A binder for this site on bacterial 2-amino-4-hydroxy-6-hydroxymethyldihydropteridine pyrophosphokinase has to handle two kinds of chemistry at once. A helix and its neighbouring strands present a hydrophobic patch bordered by charged residues, while the adjoining C-terminal loop mixes leucine side chains with polar backbone groups. Covering the nonpolar surface is generally favorable, but any polar group buried along with it needs a partner to replace water.

Target sequence: MQHTVFISIGSNIGDRLKNCKKAIENLVNRKRIKLIKASSFYETEPWGEIAQDWFINYVVQIETTFDAKAVLNLLQSIENGFGKKRIKKGGPRIIDFDILFFDEEVIGTENLNVPHPLLHKRRFVLMPLNEIASNFVHPVLKRSVANLLKGLDDSKKVARYYNLKLTGNE

Starting design, an 86-residue helical minibinder: GKPPEIESLSEKTLRKLARLVVLVALGEEGAERRLRRFVRNYSRRALRIIEEAFQKNELQLIVTASKNGLEAAVDLAVSLLKEYAQ

The two are predicted to dock like this:
């Protein structure tokens, strides 16, 4: 059975753009995963109270025959692969994945909450998500992504990251 | 001569451009500099087409190269450049 999954991806350690590109390669290299849409990359101010470097974030829509637990396990495996090579065990992750939506399902287990419980409060999620899925309706809040973004009370900076400029000064 | 437009490129030249676009997406060292040199005489409109095609499809180019090989990604980039030029 094919499932539609939206995933947020981010990195704020090392070569953020290279990390983000490798993350999607690792994810969609699986035969059972098809990339349907991807947002632009965004540069984003860290969310929360802890001082950190700024992120590169983006959102993807995939199709997969994996169930939600299998997707979570795969994403965790990819995150750990980056961490094992660059950061000691227990340190910050080089890549952060978050499952935003899995079909229109509502999942609440000890290890997995879908829709992601904070997605509607995070500009760094809603802006790229709105780029690719503005009309998608949150299955709990019953509001479209566009509507959630319009009403968002998050002042963190989020801007498209232009990683190729040919028409401007170099 | 007049600045090149995407629509006026020979298929061979378009494929060279597309290959450079794919190599930039893949993060190959020096690829962005080579692309800039290749298109240095292109019209402002042509440059915007390349930028937009790249920005909207960069990840799909990466995935296609990973799953189906570099030449498949170049085929995709050719199609995208033609699409965005319309």

All structures and binding changes here are computational predictions, and none has been confirmed by measurement. Edits always refer to the binder, and each variant is compared with the template, meaning the best design up to that point.

## Variant 1: Arg36→Lys/Phe54→Met

As far as predicted binding goes, Arg36→Lys/Phe54→Met is detrimental. Arg36, on binder helix 2, hydrogen bonds to the backbone of target Lys165, whereas the shorter lysine only grazes that loop. On helix 3, methionine still rests against target Leu164 as Phe54 does, but binder Leu35 loses its contact with that leucine. The missing hydrogen bond and thinner packing are both plausible causes, and this pair cannot separate them. The starting design remains the template.

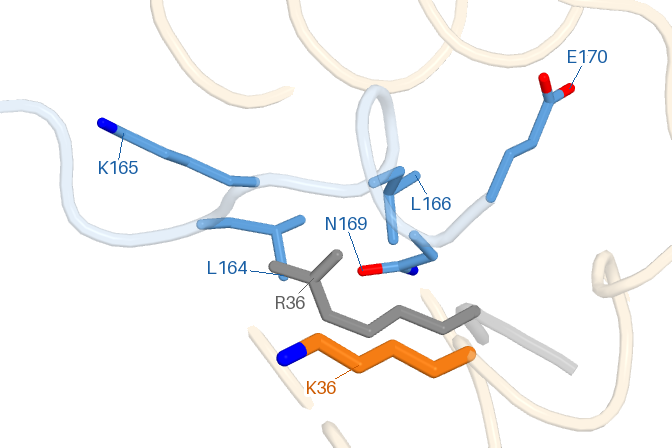
Arg36→Lys beside target Leu164, Lys165 and Leu166, with the old side chain gray, the new one orange and target residues blue. These views use one predicted model apiece and draw its polar contacts as dashes; the description keeps to bonds found in a majority of the models.

## Variant 2: Glu51→Leu/Phe54→Trp

The modelled interaction of the Glu51→Leu/Phe54→Trp variant loses a great deal of strength against the template. In binder helix 3, Glu51 hydrogen bonds to the backbone of target Leu166 and Thr167 and to the Thr167 side chain, while Phe54 lies against target Leu164. The variant cannot be placed reliably on the target, so its contacts are unknown. Leucine cannot make those hydrogen bonds and tryptophan may be too bulky, but neither explanation is isolated. Both edits are dropped.

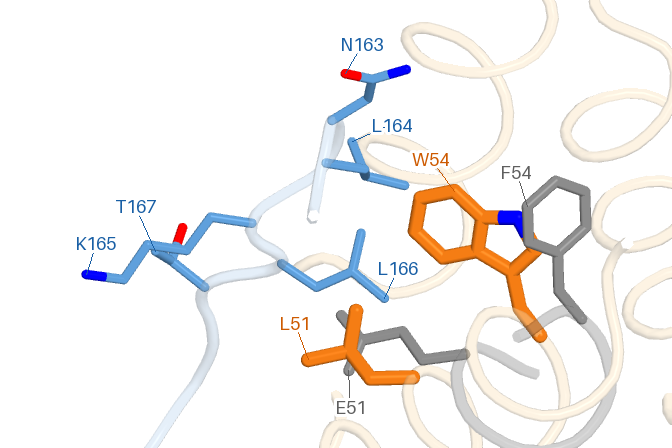
Glu51→Leu/Phe54→Trp with the target stretch from Asn163 to Thr167.

## Variant 3: Lys67→Met

Predicted affinity following Lys67→Met turns out about unchanged. From helix 3, the lysine donates hydrogen bonds to the backbone of target Val28, Arg30 and Ile33. Methionine instead leans on Val28, and the bond from binder Ser66 to target Asn29 also disappears. Hydrogen bonds that compete with water often give little net benefit, so a nonpolar contact may be a fair exchange. The template keeps Lys67.

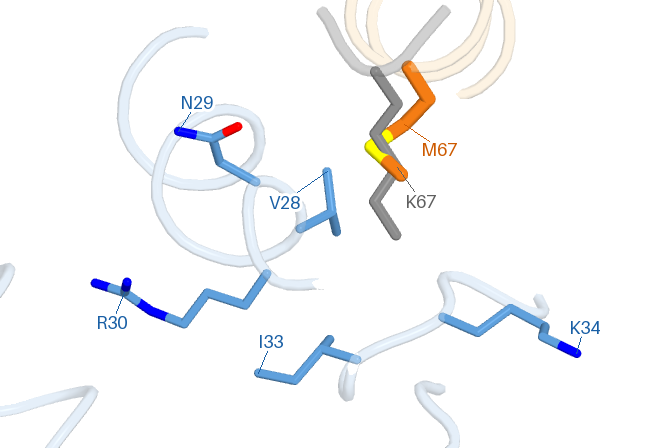
Lys67→Met near target Val28, Asn29, Arg30 and Ile33.

## Variant 4: Arg48→Asn

The Arg48→Asn change seems to do essentially nothing for computed binding. At this helix 3 position, both side chains merely brush target Thr167, so there is probably little to lose by removing the length and charge of arginine. The edit is not carried forward.

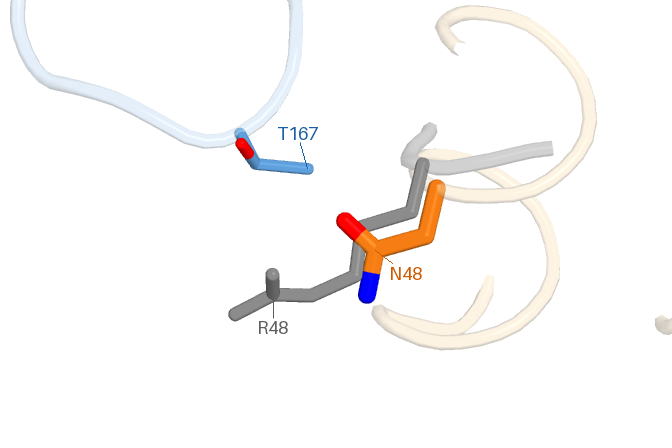
Arg48→Asn with target Thr167.

## Variant 5: Leu59→Ile

Leu59→Ile yields a binder predicted to grip the target more firmly than the template does. Leu59, on binder helix 3, sits against target Ala38, Phe41 and Tyr58. Isoleucine keeps those partners and adds target Ile24, although binder Glu51 gives up its packing against target Thr167. The two side chains are isomers, which points to shape: branching nearer the backbone appears to suit this hydrophobic patch. Ile59 enters the template.

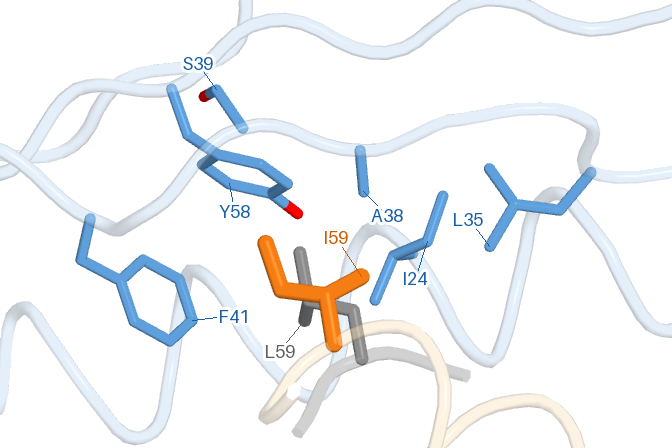
Leu59→Ile among target Ile24, Ala38, Phe41 and Tyr58.

## Variant 6: Ala25→Thr

For binding the target, Ala25→Thr is predicted to be detrimental. This helix 1 residue hydrogen bonds to target Lys21 through its backbone, and threonine does the same without adding a contact. Elsewhere, binder Glu51 regains packing with target Thr167, and binder Gln55 loses a hydrogen bond to target Ser40. The local contacts do not explain the result, though the larger side chain might shift how the binder sits. Ala25 stays.

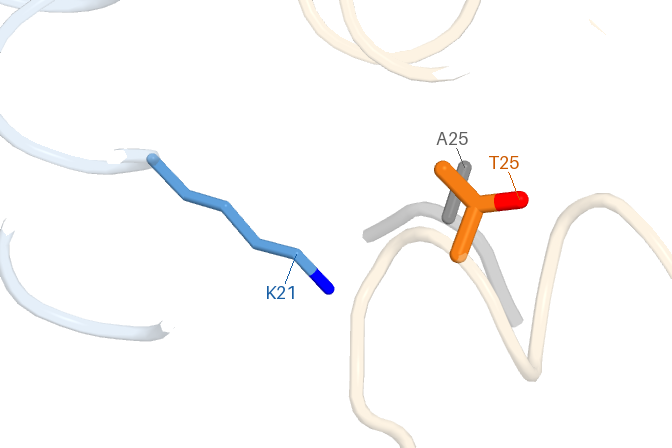
Ala25→Thr next to target Lys21.

## Variant 7: Val24→Asp/Val63→Trp

The interaction made by the Val24→Asp/Val63→Trp variant is computed to be far weaker than the template's. On helix 1, valine and aspartate alike only skim target Lys21 and Leu164. On helix 3, Val63 nestles against target Ile24, Val28 and Leu35, and tryptophan extends that footprint to Leu27, Ile33 and Lys34.

Meanwhile, binder Leu35, Gln55 and Ile62 lose interactions with target Leu166, Ser40 and Glu25, respectively, despite some new packing elsewhere. The indole may wedge the helix out of position, or aspartate may put a charge where the binder's fold needs a nonpolar group. Either way, touching more residues does not guarantee a better fit. Neither edit is kept.

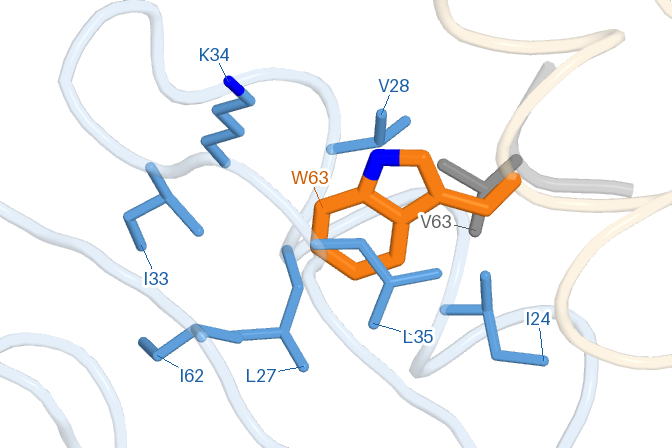
Val63→Trp with target Ile24, Leu27, Val28, Ile33, Lys34 and Leu35.

## Variant 8: Arg44→Leu

Modelled affinity after Arg44→Leu comes out roughly the same. In the current template, this helix 3 arginine forms a salt bridge with target Glu170. Leucine trades that for packing against target Thr167, which binder Glu51 also picks up. An ion pair with the last residue of a chain is probably mobile and well solvated, and so cheap to give up. The template retains Arg44.

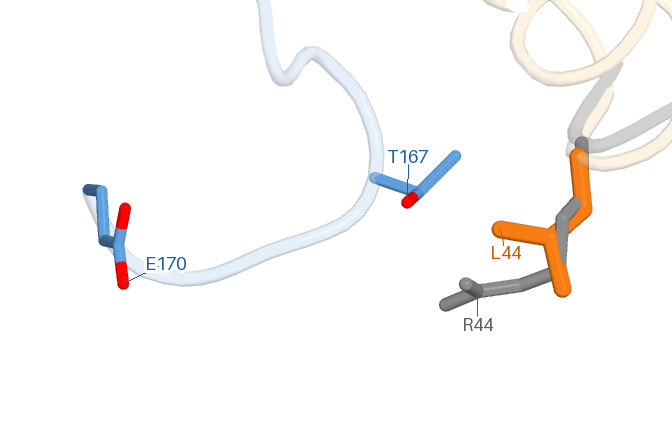
Arg44→Leu with target Thr167 and Glu170.

## Variant 9: Arg48→Glu/Glu51→Met

The Arg48→Glu/Glu51→Met change seems to make no real difference to predicted binding. Binder position 48 goes from a glancing contact with target Thr167 to no persistent contact. Met51 loses the glutamate's hydrogen bonds to the target backbone but lies along Lys165, Leu166 and Thr167.

Packing by a long, flexible side chain may therefore substitute for those bonds. That shifts some suspicion in variant 2 toward the tryptophan, although a branched leucine at 51 could also fit poorly. The template is unchanged.

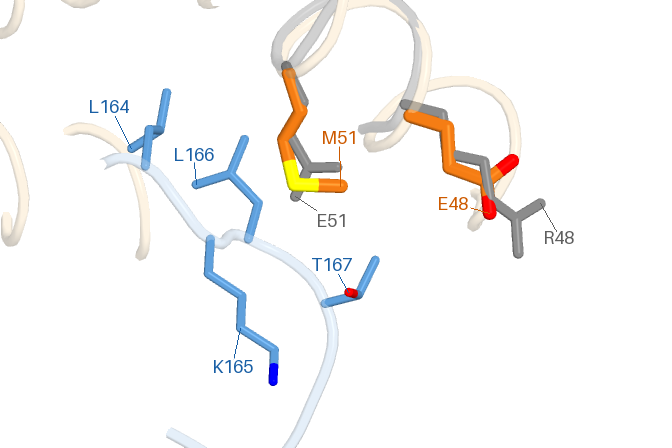
Arg48→Glu/Glu51→Met alongside target Leu164 through Thr167.

## Variant 10: Ile62→Val

Ile62→Val gives a binder expected to hold the target more firmly than the template does. Both side chains reach from helix 3 to target Lys21 and Glu25. With valine, binder Glu58 gains packing against target Lys21 and binder Gln60 against target Leu35, while binder Val39 loses touch with target Leu166. Trimming one carbon may let this part of the helix settle closer. Val62 joins Ile59 in the template.

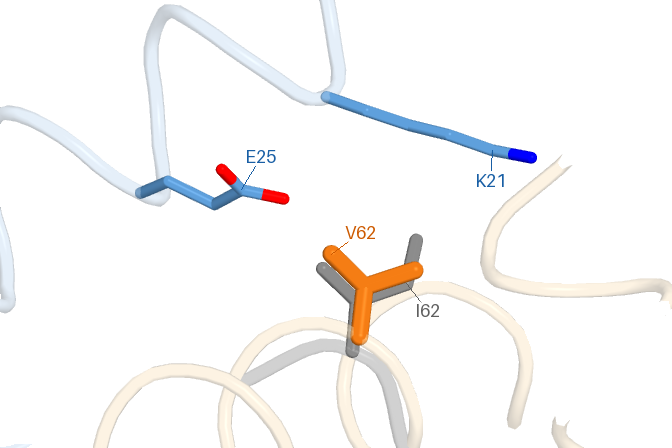
Ile62→Val facing target Lys21 and Glu25.

## Variant 11: Glu58→Leu

Where computed binding is concerned, Glu58→Leu is strongly detrimental. This helix 3 glutamate lies against target Lys21 and Phe41, forms a salt bridge with Lys21 and hydrogen bonds to target Asn163. Leucine preserves the packing but neither polar interaction. With no other contact changing, the likely reading is that the carboxylate matters, because it links the target's helix and loop and satisfies groups that leucine would cover without pairing. Glu58 stays.

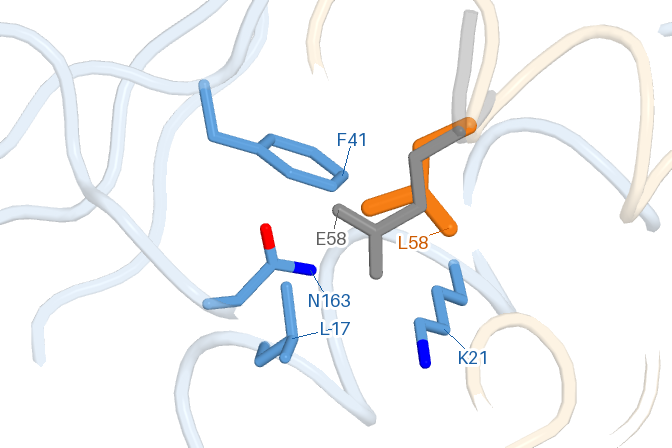
Glu58→Leu among target Leu17, Lys21, Phe41 and Asn163.

## Variant 12: Ile50→Met/Ile59→Met

The predicted interaction of the Ile50→Met/Ile59→Met variant falls far below the template's in strength. Both edits lie on helix 3. Met50 keeps the contact with target Leu166, whereas Met59 holds on to target Ile24, Ala38 and Phe41 but exchanges Tyr58 for Lys21. Among other shifts, binder Gln55 loses its backbone hydrogen bond to target Ser40, and binder Val62 leaves target Lys21.

These changes suggest that the longer residue at 59 unseats the helix, but a cost from Met50 cannot be excluded. Both isoleucines remain.

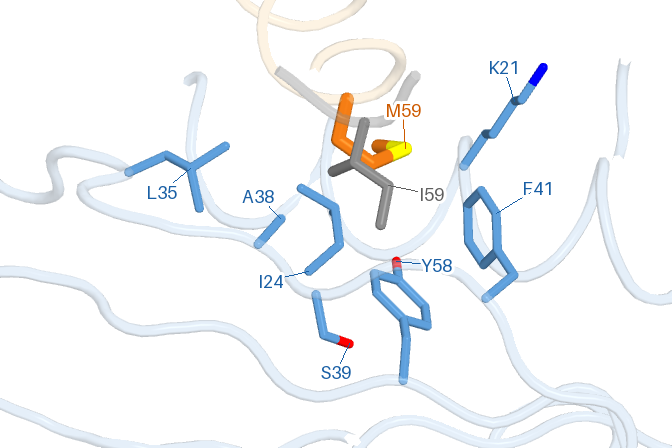
Ile59→Met with target Lys21, Ile24, Ala38, Phe41 and Tyr58.

## Variant 13: Leu47→Ala

Expected affinity following Leu47→Ala is about unchanged. This helix 3 leucine touches target Leu166 and Thr167. Alanine keeps only Leu166, and binder Val39 regains contact with that same residue. The bulk appears dispensable, perhaps because neighbouring side chains cover the target leucine. Leu47 is retained.

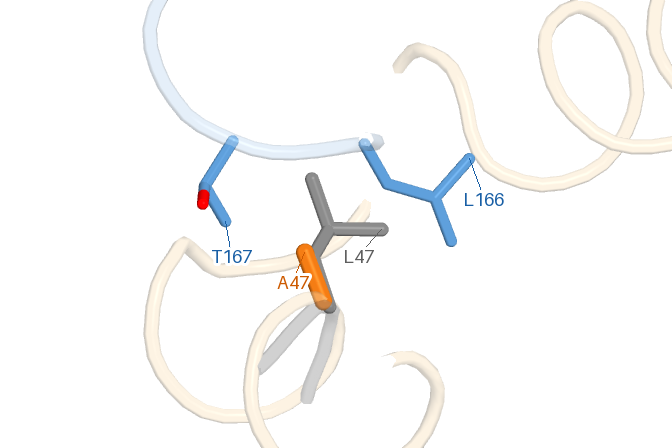
Leu47→Ala beside target Leu166 and Thr167.

## Variant 14: Gln55→His/Gln60→Met

The Gln55→His/Gln60→Met change seems to help modelled binding. On helix 3, Gln55 hydrogen bonds to target Ser40 through both backbone and side chain, and rests against Ser40 and Tyr162. Histidine keeps the backbone bond and the Tyr162 contact, but its ring now meets target Leu164 and hydrogen bonds to the backbone of Asn163 and Leu164. Met60 keeps the glutamine's contact with target Leu35 and adds Lys37.

Elsewhere, binder Glu52 gains a salt bridge with target Arg160, and binder Val39 and Ile59 pick up target Leu166 and Lys21, respectively. Better anchoring of the loop and fuller coverage of the strand could each contribute, so neither edit gets sole credit. Both enter the template.

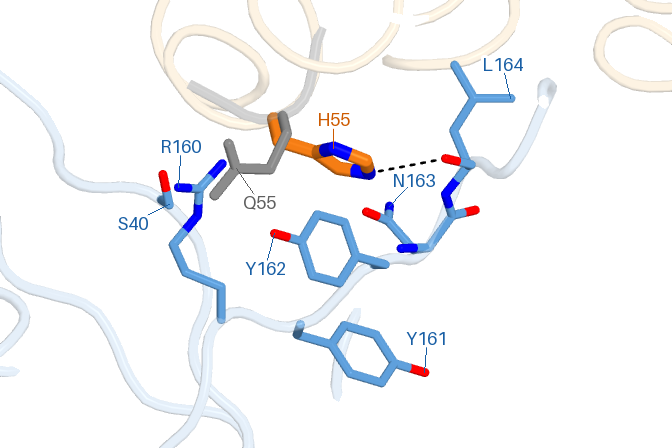
Gln55→His with target Ser40, Tyr162, Asn163 and Leu164.

## Variant 15: Glu32→Ile

Glu32→Ile yields a binder predicted to grip the target about as firmly as the template. From helix 2, either side chain rests on target Leu164. The glutamate's methylene groups presumably supply the nonpolar contact already, leaving little for isoleucine to add. Glu32 stays.

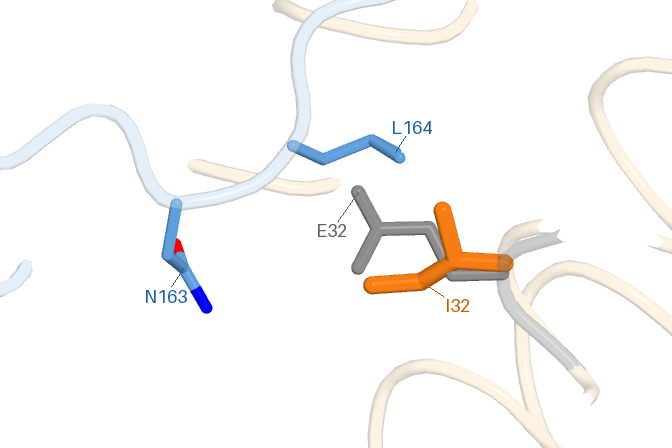
Glu32→Ile near target Asn163 and Leu164.

## What this target wants from a binder

The best design overall is variant 14, which carries Gln55→His/Leu59→Ile/Gln60→Met/Ile62→Val. Its interface is modelled with confidence, and it is predicted to bind far better than the starting design.

Final sequence: GKPPEIESLSEKTLRKLARLVVLVALGEEGAERRLRRFVRNYSRRALRIIEEAFHKNEIMLVVTASKNGLEAAVDLAVSLLKEYAQ

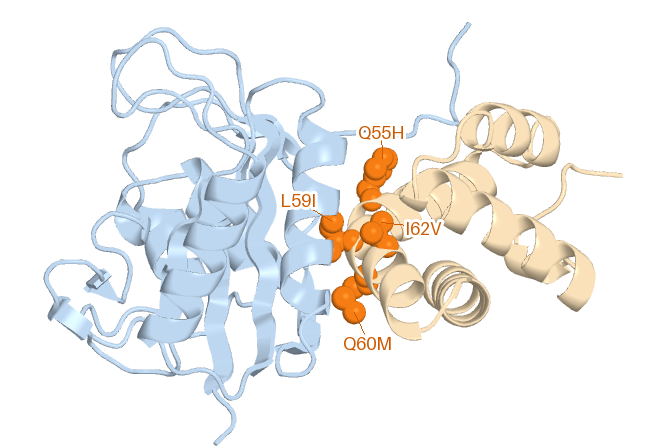
The whole final complex, with the target pale blue, the binder pale orange and the side chains that differ from the start as orange spheres.

The predictions favor an interface carried by binder helix 3, with compact, branched side chains facing the target's helix and strands. Isoleucine at 59 suits the patch around target Ile24, Ala38, Phe41 and Tyr58, and valine is preferred at 62 and retained at 63. Beside them, the models favor glutamate at 58 to pair with target Lys21 and Asn163. Histidine at 55 and methionine at 60 are favored as a pair, one bonding to the loop backbone and the other covering the strand.

Binder positions 32, 44, 47, 48 and 67 tolerate the replacements tried without a predicted gain, as does 51 when methionine comes with Glu48. The clearest things to avoid are a hydrophobic replacement for Glu58 and threonine in place of Ala25. Replacing Phe54, shortening Arg36, or introducing Asp24, Met50, Leu51, Met59 or Trp63 also accompanies weaker predicted binding, although each is seen only alongside a second edit.